# Edits to a helical minibinder against a Metanogen output domain-containing protein

The binder covers a largely helical surface of a bacterial Metanogen output domain-containing protein, where nonpolar side chains lie among lysines beside an N-terminal loop. The binder has 68 residues in three helices. All structures and effects on binding described here come from calculation, with no measurement behind them.

Target sequence: MSSEKYPASSNEEVMGSLARALHEKGGDEVIPFIASLYGKLGKTAGAKLKRKMGQGDFKSAVATFFSSALNAQPPRAEFLELTDEKLVIKAFTCRLGLFGAGRKLCEAIMELDREMISQIAGEKIDMHIEKSLAAGDDCCLIKFQLQPEEDK

Starting binder sequence: RDLLRRVFREYLERFLQALDDLEGDSPEQRRYYRELIEEAFEEVLEYFEERYADIDDEELEEFFALFA

Folding the sequences together gives this model.
């Protein structure tokens, strides 16, 4: 049984722990607020990271964003598909420390990731969470897709 | 510890700035969200202060640098 109410082994887990605390205090009614808040935080953090990188295509954005998980020993994630417009990623640990936190909270917090990647790539990104460790699945399985320009 | 509290204050300011940048909320709703954010930060900070009481400043700065 997990013993950590607020895991903090990484900045990502700190962000997840803050969202868990928001959810506990505000209930399910604040989940849309959490999504909007974390999306805004992701937009700001992504813009900073883009300025440091000097490049902003989709492949470089996701490779940088997930490099720590891919290069871990053992790897915490793997790319199942990567094209100029799409990433399918399988993660074996929850980067945000949200085991058992529920699917809706996981989806809300992941607006942080979606917006960070979007800022680095310079394009709008769609995200679909097919499986989630936070929801009790055996892995996270997430698709990031560049949004076609006409759908902007 | 002073460094931990300073880092949390910086993140709190970022959360509160993000709240101010959101549109469509009444002043009453914004006050509720502000209070919610401040309460969440205090709870998590208290938890971390108990866990990281002996961590040195260099380790703590590295720990939070990824979000800078």
């Amino acid at each position: 049984m997990s013993s950590e109410k607020y895991p903090a082994s990484s900045n990502e887990e700190v962000m997840g722990s803050l969202a868990r605390a928001l959810h506990e205090k505000g209930g399910d009614e604040v989940i849309p607020f959490i999504a909007s808040l974390y999306g805004k935080l992701g937009k700001t953090a992504g813009a900073k990271l883009k300025r440091k990188m000097g490049q902003g295509d989709f492949k470089s954005a996701v490779a940088t964003f997930f490099s720590s998980a891919l290069n871990a020993q053992p790897p915490r994630a793997e790319f199942l598909e990567l094209t100029d417009e799409k990433l399918v990623i399988k993660a074996f640990t929850c980067r945000l420390g949200l085991f058992g936190a529920g699917r809706k909270l996981c989806e809300a917090i992941m607006e942080l990731d979606r917006e960070m990647i979007s800022q680095i790539a310079g394009e709008k990104i769609d995200m679909h969470i097919e499986k989630s460790l936070a929801a009790g699945d055996d892995c996270c399985l997430i698709k990031f897709q560049l949004q076609p320009e006409e759908d902007k | 510890r002073d460094l931990l509290r300073r880092v949390f204050r910086e993140y709190l300011e970022r959360f509160l700035q993000a709240l101010d940048d959101l549109e469509g909320d009444s002043p009453e709703q914004r006050r509720y969200y502000r209070e919610l954010i401040e309460e969440a930060f205090e709870e998590v900070l208290e938890y971390f202060e108990e866990r990281y009481a002996d961590i040195d400043d260099e380790e703590l700065e590295e720990f939070f640098a990824l979000f800078a």

Each variant is made from, and compared with, the current lead, which at first is the starting binder. Edits always refer to the binder, and the target's residues are marked as such.

## L19I/A40G/F63L

With L19I/A40G/F63L, computed binding goes down. In the current lead, L19 on helix 1 meets target F33, A40 on helix 2 meets target A21 and L22, and F63 on helix 3 lies against target S9 and V14. The variant yields no reliable bound structure, so the loss cannot be traced to particular contacts.

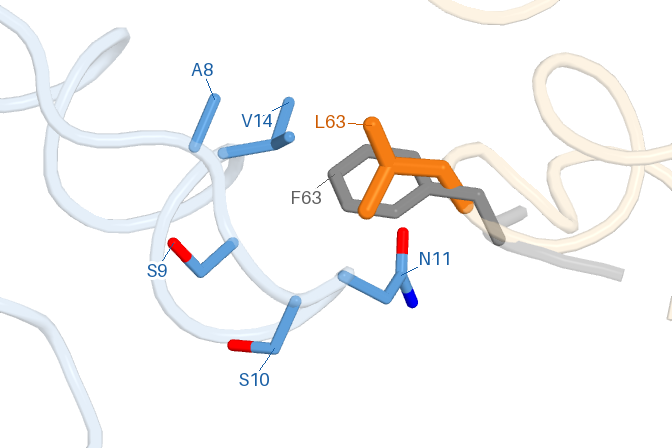
F63L near target S9, N11 and V14, with the old side chain gray, the new one orange and target residues blue. Only one of the repeated predictions is pictured each time, with dashes for its possible hydrogen bonds; the discussion ignores those that don't recur across predictions.

## V44L/Y47R/F63N

V44L/Y47R/F63N has essentially no predicted effect. On helix 2, L44 keeps target L18 and trades target Y6 for S17. R47 gives up the tyrosine's hydrogen bonds to target E4 and K5 and brings a positive charge near that lysine, while N63 only grazes the target. The contacts do not explain why these losses cost so little.

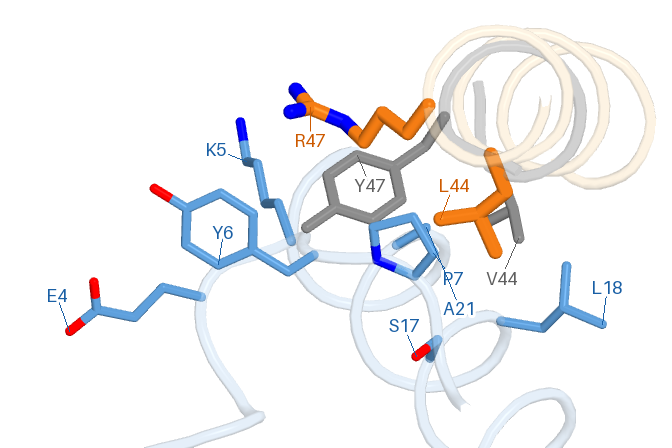
Y47R and V44L with target E4, K5, Y6, S17 and L18.

## D21Q/Y32H/F67Y

D21Q/Y32H/F67Y leaves computed binding about where it was. Q21 rests against target K40 as the aspartate did, suggesting that a negative charge is dispensable there. H32 replaces a tyrosine that was already marginal to the interface. Near the C-terminus, Y67 keeps target N11 but loses target M15.

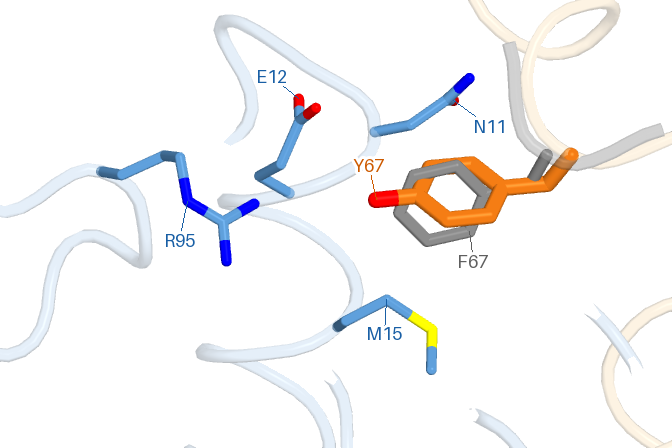
F67Y with target N11, E12, M15 and R95.

## A18G/F64W

A18G/F64W is expected to hurt. A18 on helix 1 sets its methyl group against target L41, whereas glycine only brushes target L37 and K40. On helix 3, W64 contacts target V14 just as phenylalanine did. The lost methyl contact and glycine's poor helix propensity are plausible causes, although the bulkier tryptophan may contribute.

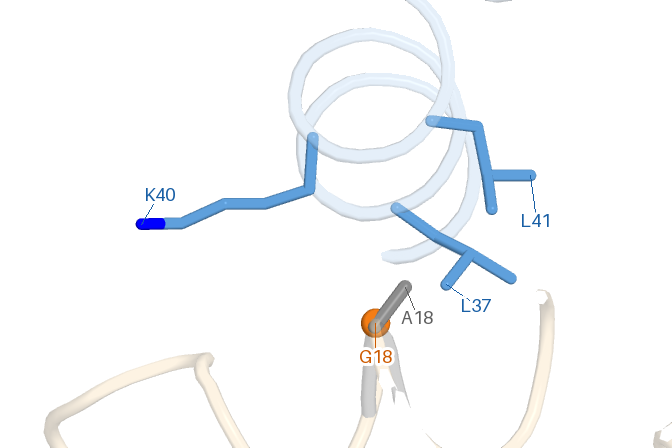
A18G with target L37, K40 and L41.

## Y32Q/Y33M/A40Q

For Y32Q/Y33M/A40Q, the predicted effect is strongly negative, and no dependable complex emerges. All three sites lie on helix 2: in the current lead, Y32 skims the target, Y33 meets target F33, and A40 sits against target A21 and L22. A long, polar glutamine may not fit where alanine does, but no edit is tested alone.

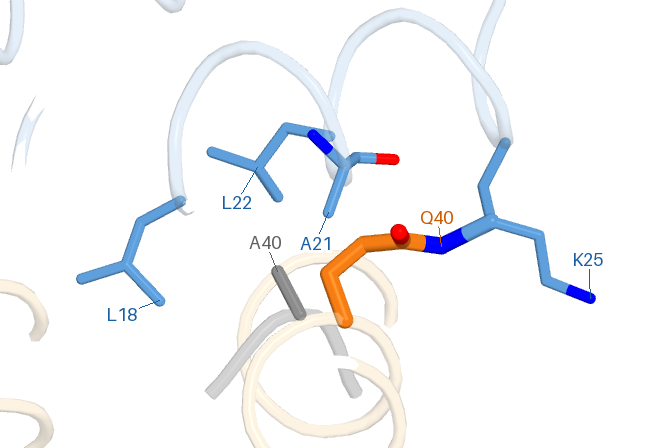
A40Q with target L18, A21, L22 and K25.

## Y32L/A40T

Y32L/A40T scores below the current lead in the model. L32 makes no lasting contact, and T40 still meets target A21 and L22. Nearby, however, binder L36 loses target G26 and V30, and binder E43 loses its salt bridge to target K5. The branched threonine may nudge helix 2 out of place, consistent with a tight space at position 40.

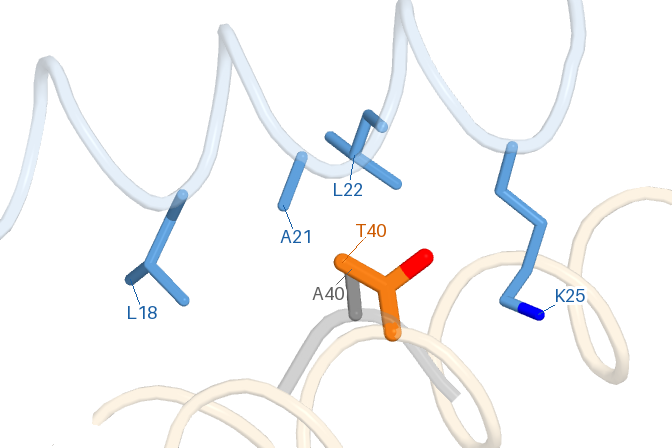
A40T with target L18, A21, L22 and K25.

## Y11L/F63R

Computed binding goes up with Y11L/F63R, and both edits are carried forward. Y11 on helix 1 scarcely reached target N11, whereas leucine finds a nonpolar partner in target L18. R63 gives up target V14 but adds hydrogen bonding to the backbone of target A8 and N11. A long polar side chain plausibly suits this loop edge, though the gain could come from either edit.

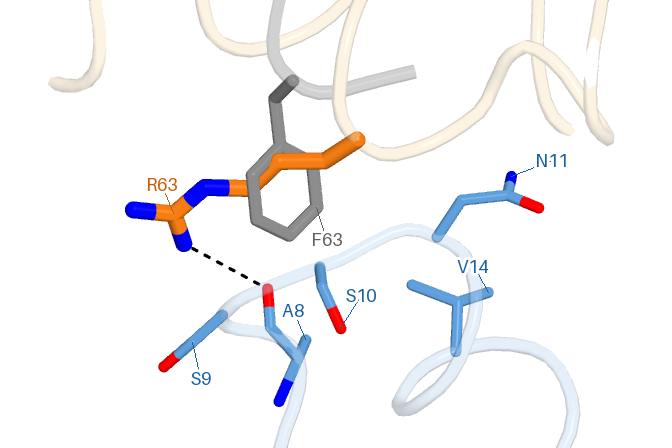
F63R with target A8, S9, S10, N11 and V14.

## Y32E/Y33M/F48L

Y32E/Y33M/F48L scores about level with the current lead in predicted binding. E32 stays off the target, and M33 preserves the contact with target F33. On helix 2, L48 keeps target A8 but loses Y6 and V14; binder F8 and F67 pick up target V14, perhaps compensating. Tolerance at positions 32 and 33 points toward A40Q as the main problem in Y32Q/Y33M/A40Q.

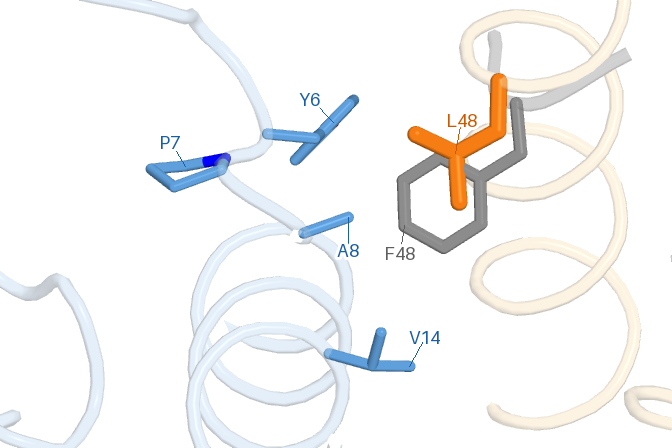
F48L with target Y6, P7, A8 and V14.

## L22R/E62R/A68D

The predicted effect of L22R/E62R/A68D is positive, and this variant becomes the current lead. In the loop after helix 1, R22 retains contact with target F33 and K40 and adds a hydrogen bond to target S36. R62 and D68, at sites that had little or no contact, form hydrogen bonds through their backbones to target N11 and K52, respectively. A terminal aspartate may also suit the nearby target lysines, although no salt bridge appears.

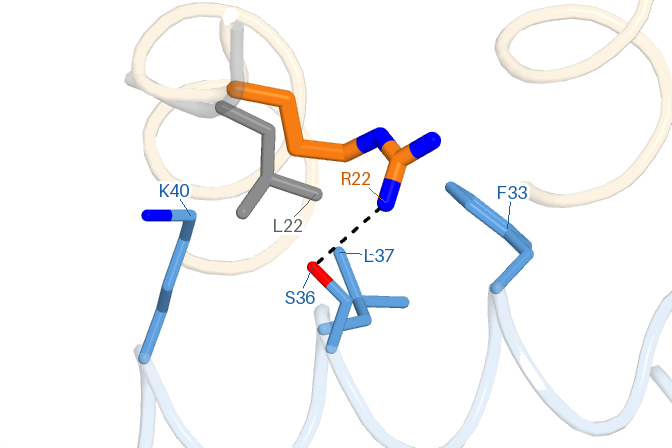
L22R with target F33, S36, L37 and K40.

## R14H/R22I/E43D/L66F

R14H/R22I/E43D/L66F is expected to help, and all four edits are kept. H14 removes a positive charge from the vicinity of target K48. I22 gives up the hydrogen bond to target S36 but adds nonpolar contact with target L37. The shorter D43 keeps its salt bridge to target K25, loses target K5 and Y6, and no longer lies near the like charge of target E24.

In the C-terminal loop, F66 extends beyond target N11 and M15 to reach target A45, L112 and M116, while neighboring F67 gains target L41 and T44. Wider nonpolar burial and reduced repulsion are both reasonable explanations, and this variant cannot separate them.

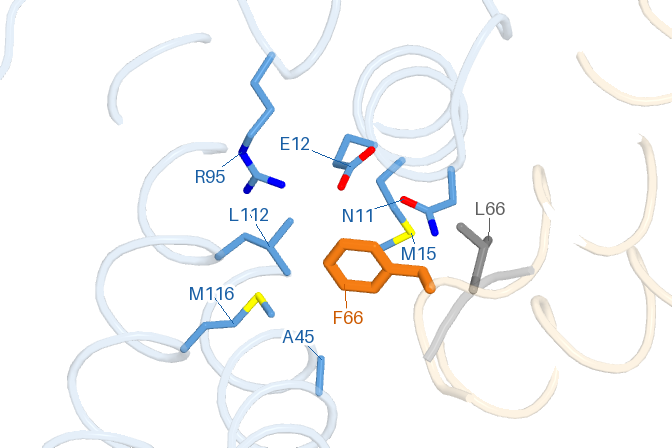
L66F with target N11, M15, A45, L112 and M116.

## I55L/F64L/A65G

I55L/F64L/A65G makes no clear difference to computed binding. Loop position 55 stays away from the target, and position 65 only brushes target N11 with either residue. L64 maintains the contact with target V14, so an aromatic ring appears unnecessary there.

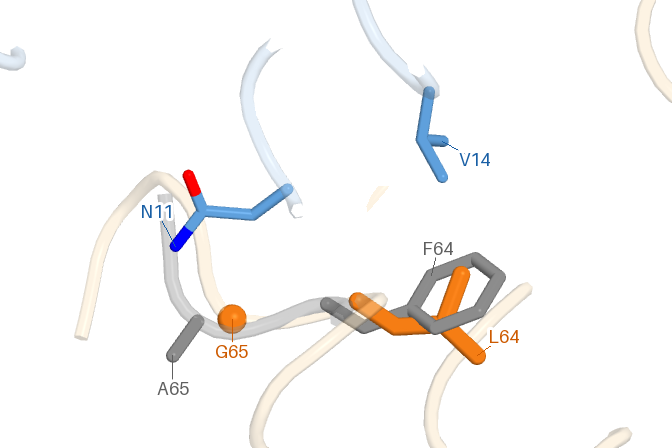
F64L and A65G with target N11 and V14.

## Y47V/D68Q

Y47V/D68Q is expected neither to help nor to hurt. V47 keeps target Y6 but cannot make the tyrosine's hydrogen bonds. Binder R51 forms new ones to the backbone of target K5 and Y6, which may offset the loss. Q68 retains the backbone hydrogen bond to target K52, arguing against an important role for the aspartate's charge.

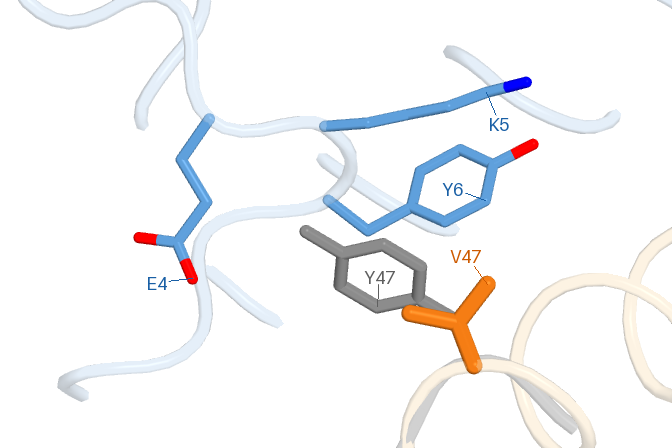
Y47V with target E4, K5 and Y6.

## I37L/F64Y/F67M/D68A

With I37L/F64Y/F67M/D68A, computed binding goes down sharply. On helix 2, leucine at position 37 keeps target L22 but loses target F33 and L37. M67 abandons the phenylalanine's contacts with target M15, L41, T44 and A45, and binder F66 also loses target M15 and A45. Y64 gains a hydrogen bond to the backbone of target A8, and the backbone bond from position 68 shifts from target K52 to K48. The lost nonpolar packing probably outweighs these polar changes.

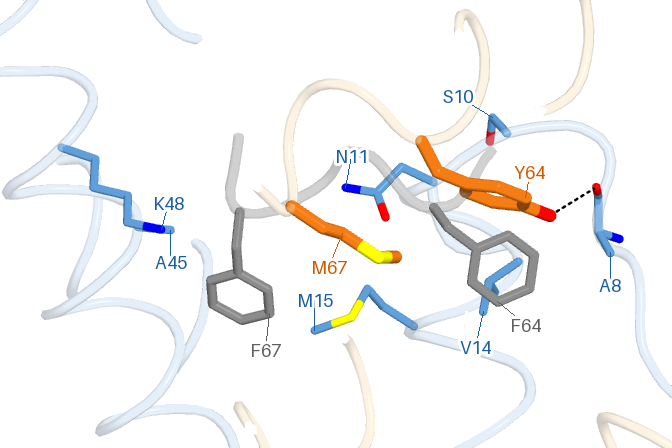
F67M and F64Y with target A8, N11, V14, M15, A45 and K48.

## A18E/L36F/R51S/F66L

A18E/L36F/R51S/F66L scores far below the current lead in the model, with no trustworthy bound arrangement. E18 would put a charge beside target L41, and F36 could crowd the space that leucine fills among target L22, K25, V30 and F33. S51 cannot form the salt bridge to target E4, and L66 restores a residue that had less reach. Any of these could contribute.

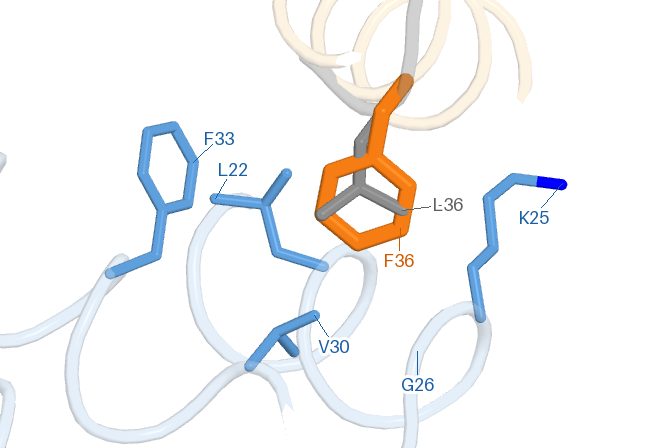
L36F with target L22, K25, G26, V30 and F33.

## F48M/F64L/A65G

The predicted effect of F48M/F64L/A65G is negligible. M48 keeps target A8 and loses target V14, much as leucine did at this position. L64 still covers target V14, and G65 remains peripheral. Positions 48 and 64 both seem to accept a nonaromatic hydrophobic side chain.

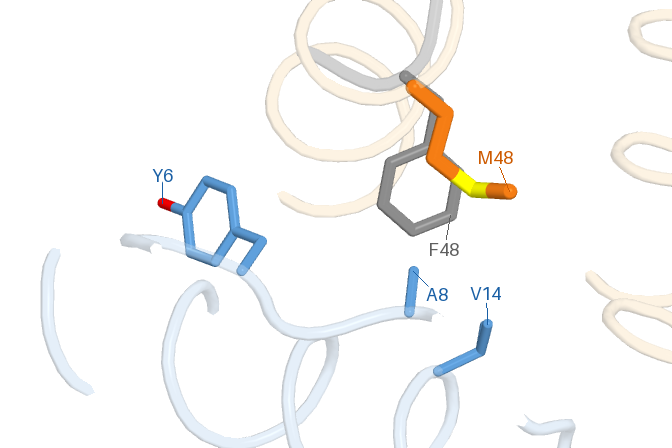
F48M with target Y6, A8 and V14.

## D21G/F64G

D21G/F64G is expected to hurt badly. G21 exchanges side-chain contact with target K40 for a backbone hydrogen bond. G64 loses target V14, and binder F66 loses target A45, L112 and M116. Because leucine is tolerated at position 64, a reasonable inference is that a hydrophobic side chain there supports the C-terminal segment, although glycine at position 21 may also weaken helix 1.

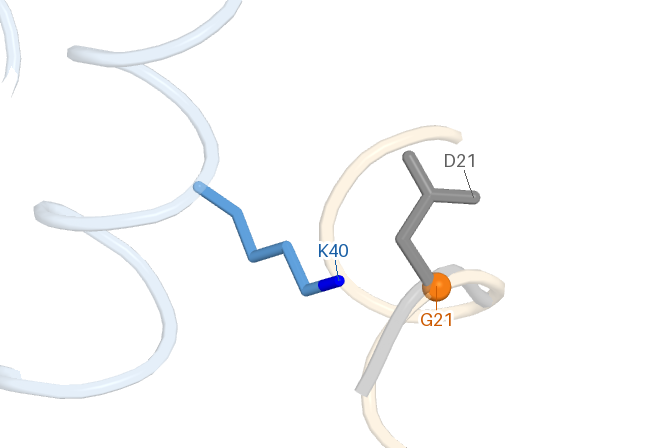
D21G with target K40.

## E42Q/A65G

Computed binding holds steady with E42Q/A65G. Position 42 on helix 2 makes no sustained target contact as either glutamate or glutamine, and G65 again only grazes target N11. Neither site appears to contribute much, and the current lead is retained.

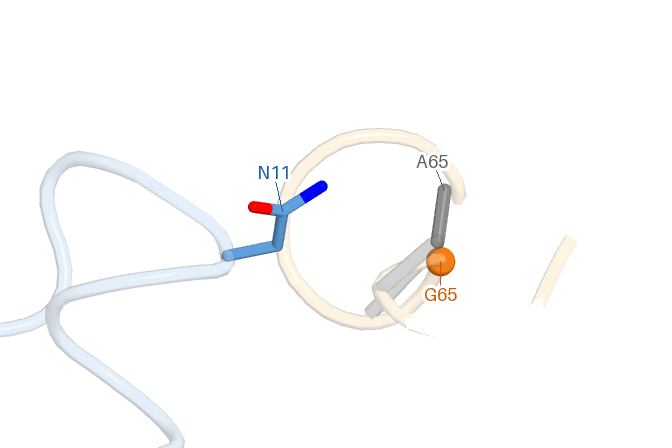
A65G with target N11.

## The final design

The best design is the one produced by R14H/R22I/E43D/L66F. Relative to the start it carries Y11L/R14H/L22I/E43D/E62R/F63R/L66F/A68D. Its predicted binding is far better than that of the starting binder, and its interface is modelled with confidence.

Final binder sequence: RDLLRRVFRELLEHFLQALDDIEGDSPEQRRYYRELIEEAFEDVLEYFEERYADIDDEELERRFAFFD

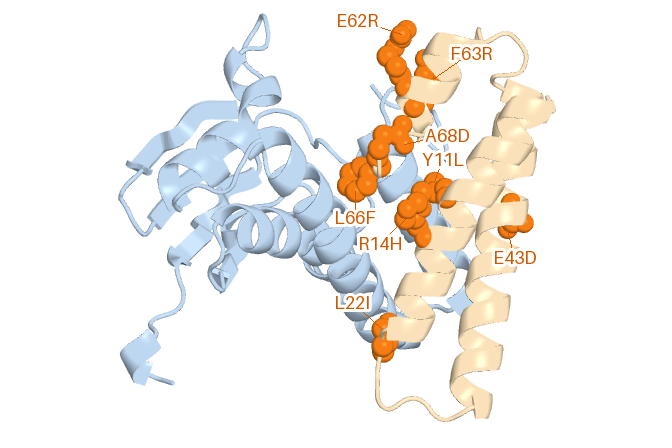
The final complex, with the target pale blue, the binder pale orange and side chains that differ from the start as orange spheres.

## What the predictions favor

The predictions favor a broad nonpolar face over target M15, L18, L22, F33, L37 and L41, supplied by binder L11, F15, L19, I22, L36, I37 and F41. F15 and F41 are never edited, so their importance rests on contacts alone. Alanine is preferred at binder positions 18 and 40, where every variant with a replacement fares worse. At the C-terminus, the favored arrangement has F66 reaching target L112 and M116, F67 covering target M15 and L41, and phenylalanine or leucine at position 64 against target V14.

Polar contacts line the rim: binder D43 pairs with target K25, R51 with target E4, and R63 with the backbone of target A8. Binder positions 32, 42, 47, 48, 55 and 65 accept some variation. The features to avoid are glycine at helical contact sites, extra bulk or charge at the two alanines, loss of the C-terminal aromatic packing and, more tentatively, a positive charge at position 14 near target K48. Because every variant combines edits, these preferences remain inferences about individual residues.